The target was the bacterial protein ElaA.

Target sequence: MQWQSRRFSELSASTLYQLLRLRVDVFVVEQQCAYPELDGKDCHPDARHLLAYNDAGDLLAYARLLPPGLSYAEPSIGRVLVNPAFRQHGTGKALMKQAISLCQQYWPHQAIKIGAQEYLSSFYHALGFVAVSDMYLEDDIPHVDMLLSQQ

Starting nanobody, numbered sequentially along the chain: QVQLVESGGGLVQAGGSLRLSCAVSGRTISTLLSGWFRQAPGKEREFVATITGRLGNTLYADSVKGRFTISRDTAKNMVFLQMNSLKIEDTALYYCAVAFNSGVLPYDDEEAYAYWGQGTQVTVSS

The two are predicted to dock like this:
Amino acid sequence: MQWQSRRFSELSASTLYQLLRLRVDVFVVEQQCAYPELDGKDCHPDARHLLAYNDAGDLLAYARLLPPGLSYAEPSIGRVLVNPAFRQHGTGKALMKQAISLCQQYWPHQAIKIGAQEYLSSFYHALGFVAVSDMYLEDDIPHVDMLLSQQ
Amino acid sequence: QVQLVESGGGLVQAGGSLRLSCAVSGRTISTLLSGWFRQAPGKEREFVATITGRLGNTLYADSVKGRFTISRDTAKNMVFLQMNSLKIEDTALYYCAVAFNSGVLPYDDEEAYAYWGQGTQVTVSS
């Protein structure tokens, strides 16, 4: 698995189109959830686009890493997806471990915050995240905010 | 709030067919990942089939591919499993499961599913 972490300005138009199409296919089309998926945060100069490729150059997985103060006071991980065409056991966990490691490198000595679907709390809890809000609805889907503390 | 009730199980001879139904309430199935799992006595629960997205993309376990068909009726808010050419090895308690698509978990992973029915028994005799 080949990892790349890119600022917006470092993405070619072709790569940007590919990752955004995958995000829309998963979060809007597959989840049948109409919302403005391109939320204006992708082009922030400190945002990072984390991409995973196989040896054939297929895009396997993606996450967006946002700096402190953009979505939350803490740095955050969002748009976490595994390409449904290349599903493999453990790919989502590997993606999150890489995302956590990069967030700690880019914004050291800070916690990491996510907004998670509530029923996935166990998946994120196994990565060290702990719930820090009551349940809320986002697009009629139950969510909870979770925090990974920094030592 | 989301509830699932399976029906259509029973006793059937090997080579026969059954159709399982899952009635979903509390949310429209057009917005849900919908799947079937099964658990034979003394075994762990295993994936059978799933249907996803607006376009109805399907995934099947290798052991049932070509014999089982998952489908849905969004007007009746129901999920179906058509089981043909049944084998003794298909004997199990069959569960319907649904979720809002996680984006991160594979569709054959039971952790990808938020809501489960109580199951319907399928018994295949020789």

All structures and binding outcomes here came from computation, and none was measured.

Mutant 1 changed A to L at position 99, G to E at 103 and Y to N at 113, and its predicted affinity was far lower. In the starting design these CDR3 residues lay at the target's Y119 (A99 and, faintly, Y113) and V82 (G103, through a backbone hydrogen bond). The mutant could not be placed reliably, though a charged side chain beside that backbone pairing may have been hard to accommodate.

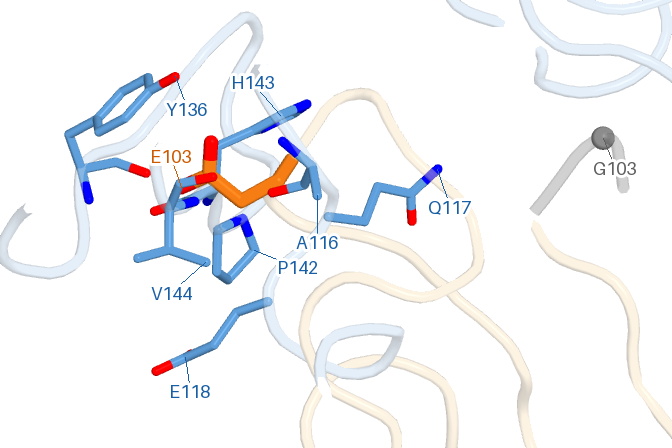
G to E at 103, overlaid on the parent's pose near target Q117, E118 and H143, with the old side chain gray, the new one orange and target residues blue. These views use one predicted model apiece and draw its polar contacts as dashes; only those that persist from model to model count as bonds in the text.

Mutant 2, with T to S at position 31 in CDR1 and F to Y at 100 in CDR3, left predicted affinity essentially unchanged. S31 rested on the target's Q32, which T31 had only grazed. Y100 kept the backbone hydrogen bond to target Y119 and the packing on I141, so its hydroxyl apparently added little. The starting design remained the parent.

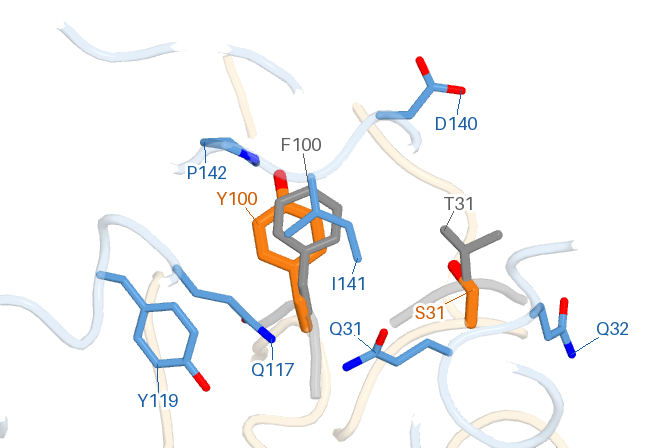
F to Y at 100 and T to S at 31, with target Q32, Y119 and I141.

Mutant 3 combined three CDR3 edits, S to A at position 102, L to M at 105 and Y to R at 113, and was a much poorer predicted binder. S102 had lain against the target's L120, L105 against F123, and Y113 just within reach of Y119. With no dependable model of the complex, the loss could not be traced to one edit.

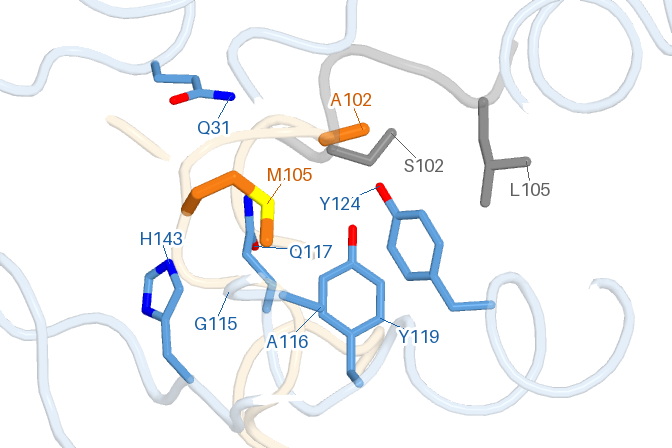
L to M at 105 and S to A at 102, overlaid on the parent's pose near target Q117, Y119 and Y124.

Mutant 4 took N to G at position 101 and Y to L at 107, which was predicted to improve binding. N101 had packed on the target's E30 and hydrogen-bonded through its backbone to Q31 and Q117, whereas G101 made only glancing contact. L107 still lay on target R87 but lacked the tyrosine's hydrogen bond to E30. The benefit may have come from a shift in pose, which gave CDR1 residues R27 and T28 new hydrogen bonds to target Q31 and Q32, respectively. This mutant became the parent.

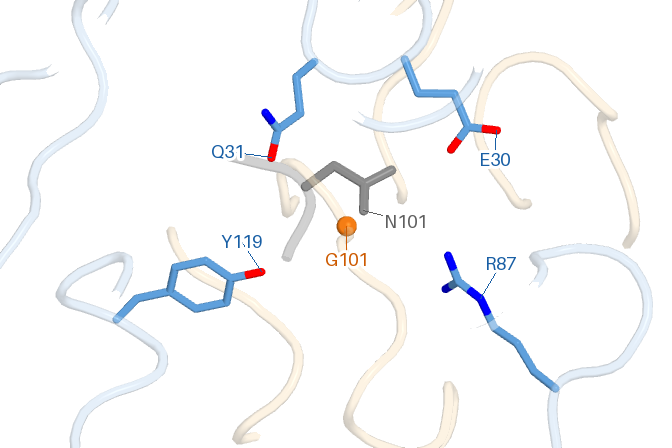
N to G at 101, with target E30, Q31 and R87.

Mutant 5 carried L to Y at position 55 and G to L at 101, and was inferior by the score. In the parent, L55 in CDR2 had no lasting contact, and G101 only brushed the target's V26, E30 and R87. Both replacements were larger, but the mutant's pose was too uncertain to show whether that mattered.

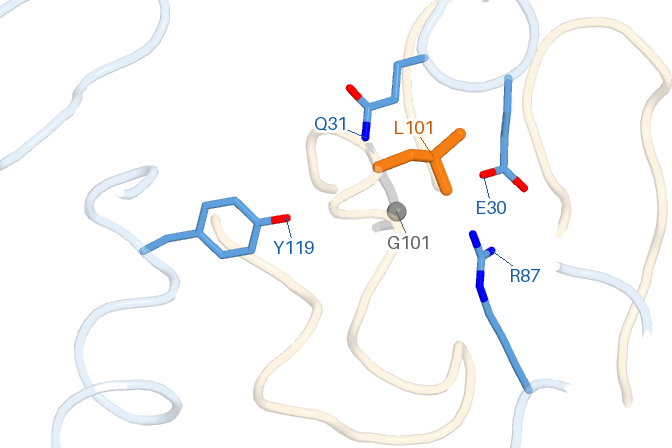
G to L at 101, with target E30, Q31 and R87.

Mutant 6 changed R to H at position 27, T to L at 28, F to N at 100 and A to I at 114, and was expected to be a weaker binder. R27 had hydrogen-bonded to the target backbone at Q31, D139 and D140, while the shorter H27 reached only Q32. L28 replaced hydrogen bonds to target Q32 with packing. N100 gave up the ring's packing on target Q31 and I141, and I114 lay on Y119 as alanine had. A thinner polar network around CDR1 plausibly contributed.

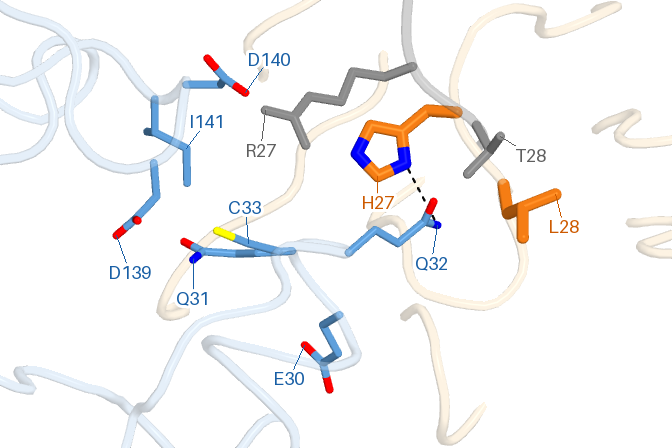
R to H at 27 and T to L at 28, with target Q31, Q32, D139 and D140.

In mutant 7, the edits were T to A at position 31, L to F at 33, S to V at 102 and V to A at 104, and predicted affinity was lower. A31 lost threonine's hydrogen bonds to target V29, E30 and Q32, and V102 lost a backbone pairing with V82. As the pose moved, F33 met target E30, V102 met V26 and P84, and A104 slid from L120 and F123 to F123 and Y124. The new contacts seemingly did not repay those lost.

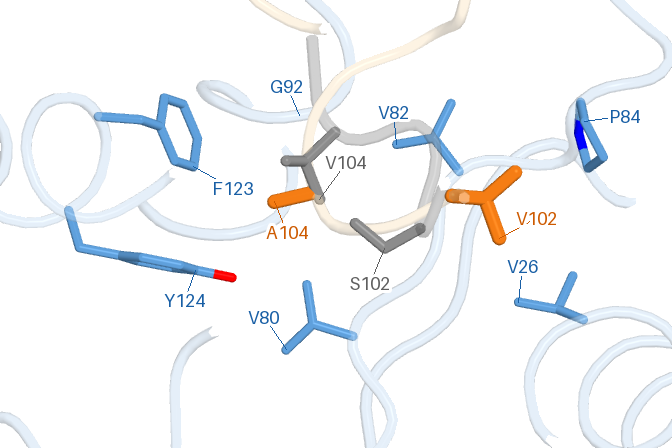
S to V at 102 and V to A at 104, with target V26, V82, P84 and F123.

Mutant 8, with R to L at position 27 and S to I at 102, was predicted to impair binding severely. Both polar residues had hydrogen-bonded to the target backbone, R27 at Q31, D139 and D140, and S102 at V82. No trustworthy pose emerged. Leucine cannot make arginine's side-chain bonds, and a branched isoleucine may have crowded the CDR3 loop.

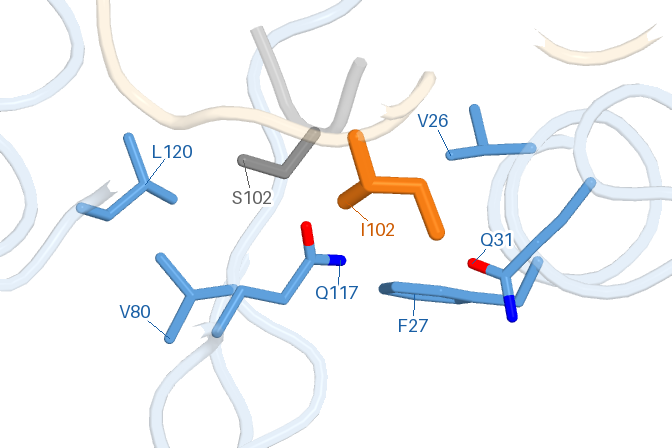
S to I at 102, with target V26, F27, Q31 and V80.

Mutant 9 changed L to Y at position 32, F to I at 100 and L back to Y at 107, and was a poorer predicted binder. Y32 settled on the target's Q32, I100 kept I141 but traded Q31 for Y119, and Y107 hydrogen-bonded to E30 and R87. Elsewhere, the binder's R54 lost its salt bridge to target D25, and S102 lost its pairing with V82. Those indirect losses may have outweighed the local gains.

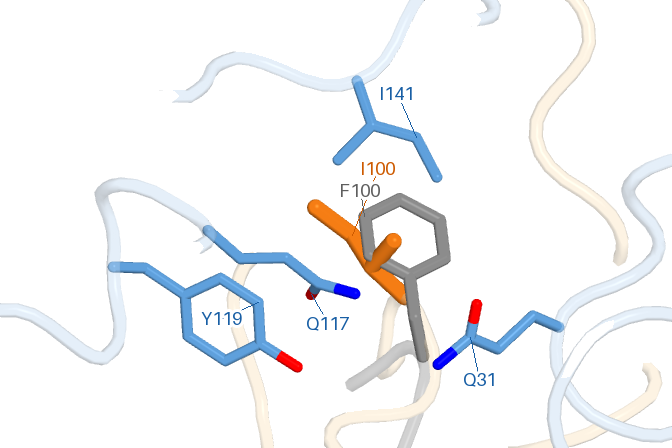
F to I at 100, with target Q31, Y119 and I141.

Mutant 10 brought together T to S at position 31, L to M at 32, R to L at 54 and P to S at 106, and was far inferior by the score. In the parent, T31 bonded to target V29, E30 and Q32, L32 skimmed the same patch, R54 paired with D25, and P106 lay on H89. The mutant's placement was unresolved, but leucine could not have kept the salt bridge, a possible cause.

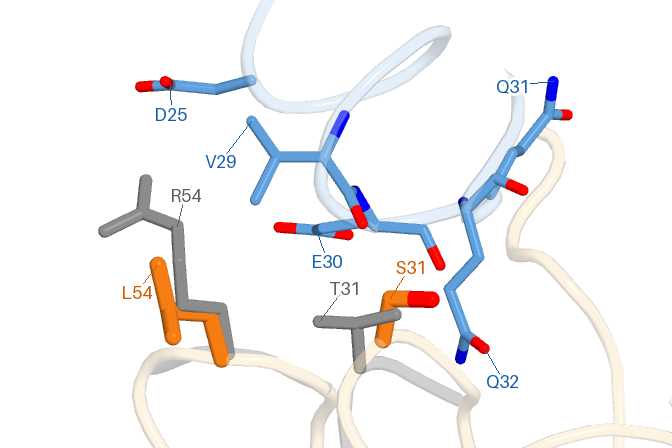
T to S at 31 and R to L at 54, overlaid on the parent's pose near target D25, V29, E30 and Q32.

Mutant 11 changed I to V at position 29, G to K at 101, G to L at 103 and D to W at 108, and was expected to be a much weaker binder. I29 and both glycines had touched the target only lightly, while D108 hydrogen-bonded to its H89. Losing that bond or constraining the CDR3 backbone could have hurt, although no convincing pose was available to tell.

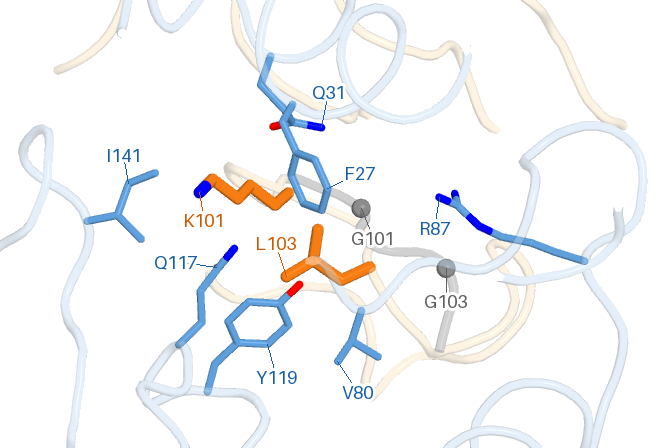
G to K at 101 and G to L at 103, with target F27, Q31, V80 and R87.

Mutant 12 changed G to Q at position 53, G to Y at 101 and V to T at 104, and its predicted affinity was far higher. Position 53 in CDR2, previously without steady contact, now packed on and hydrogen-bonded to the target's E30. Y101 lay against target V26 and E30, with a backbone hydrogen bond to Q31, so this position could take a large residue after all. T104 kept target L120 and exchanged F123 for V80. The pose shifted, bringing the binder's T52 to target E30 and framework F47 to R87 as T28 released Q32. Fuller enclosure of E30 probably helped, and this mutant became the parent.

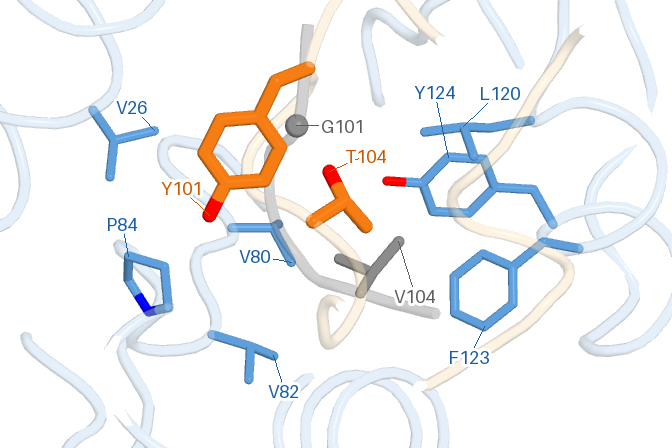
V to T at 104 and G to Y at 101, with target V26, V80, L120 and F123.

Mutant 13, with L to Q at position 55, L to H at 59 and L to V at 107, was a much poorer predicted binder. L55 had come to pack on target V29 and E30, which Q55 scarcely reached. H59 and V107 both moved to target R87, leaving F86 and P84, respectively. The leucines had apparently covered nonpolar surface that the polar or shorter replacements did not.

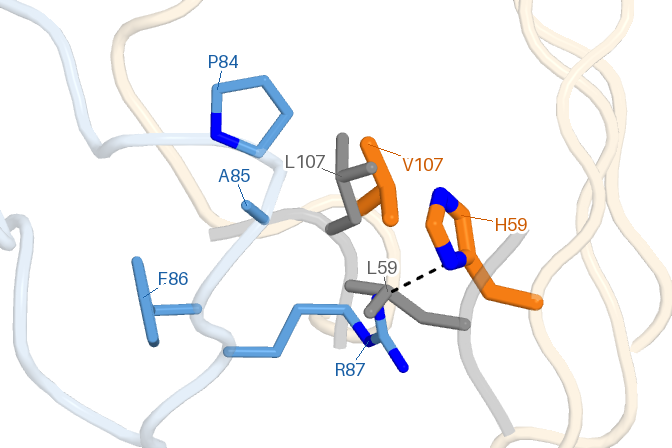
L to H at 59 and L to V at 107, with target P84, F86 and R87.

Mutant 14 changed L to D at position 55, S to R at 102 and L to G at 107, and was predicted to impair binding greatly. The parent's residues had contacted target V29 and E30, Q31, and P84, respectively. No pose could be relied on, but aspartate near the acidic E30, a bulky arginine in the loop and the missing leucine side chain at 107 were all plausible liabilities.

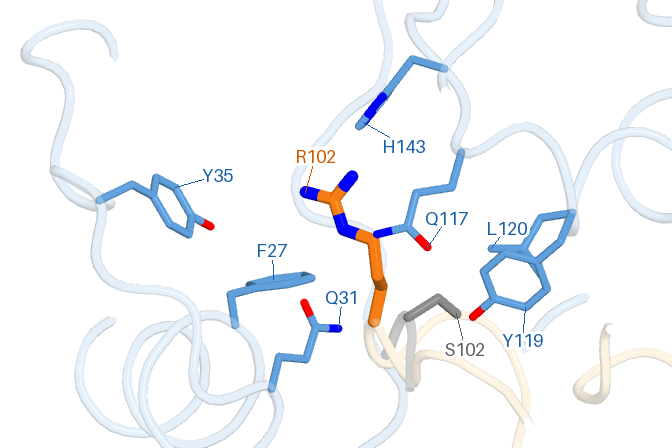
S to R at 102, with target F27, Q31 and Y119.

Mutant 15 changed N to T at position 57, F to R at 100, G to P at 103 and E to D at 111, and was superior by the score. P103 kept glycine's backbone pairing with target V82 and added packing on V26, F27 and Q31, perhaps also stiffening the loop. T57 packed on target P84 and A85, where N57 had only grazed E30. R100 and D111 contacted the target less than their predecessors, and Q53 lost its hydrogen bonds to E30. The added packing may have compensated, though no edit was tested alone.

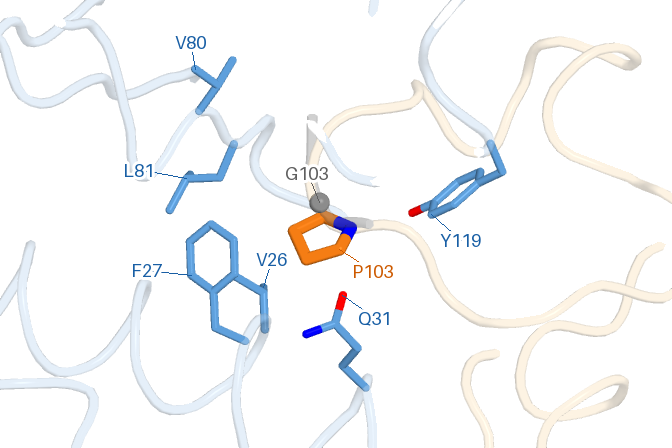
G to P at 103, with target V26, F27 and Q31.

Mutant 15 was the best design overall, carrying forward edits from mutants 4 and 12. It had a confidently modelled interface and far higher predicted affinity than the start.

Final sequence: QVQLVESGGGLVQAGGSLRLSCAVSGRTISTLLSGWFRQAPGKEREFVATITQRLGTTLYADSVKGRFTISRDTAKNMVFLQMNSLKIEDTALYYCAVARYSPTLPLDDEDAYAYWGQGTQVTVSS

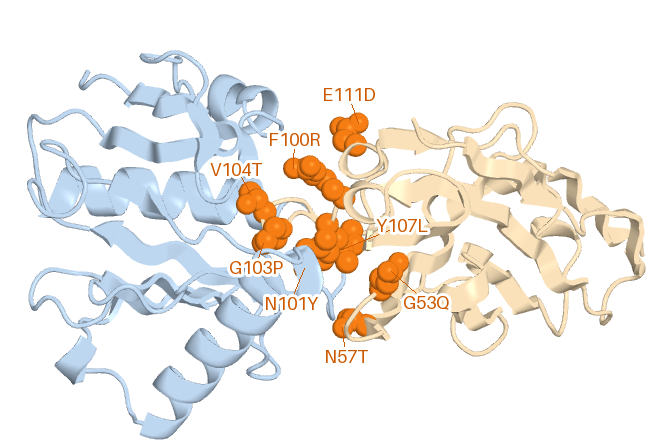
The final complex, with the target pale blue, the binder pale orange and side chains that differ from the start as orange spheres.

The predictions favored a binder that surrounded the target's D25 to Q32 stretch, especially E30, using a hydrogen-bonding T52, R54, a nonpolar L55 and an aromatic Y101. In CDR3 they favored a small polar S102 at target Y119, a compact P103 paired with the V82 backbone, and T104 and L105 at the hydrophobic patch around L120 and F123. The target's P84 to Q88 loop was best covered by F47, T57, L59, P106 and L107, with the acidic D108 salt-bridging R87.

Edits to avoid, judged only from combinations, included replacing S102, putting glutamate or leucine at 103, putting leucine or lysine at 101, and giving up leucine at 55, 59 or 107. Position 100 was more permissive, and the CDR1 hydrogen bonds came and went with the pose.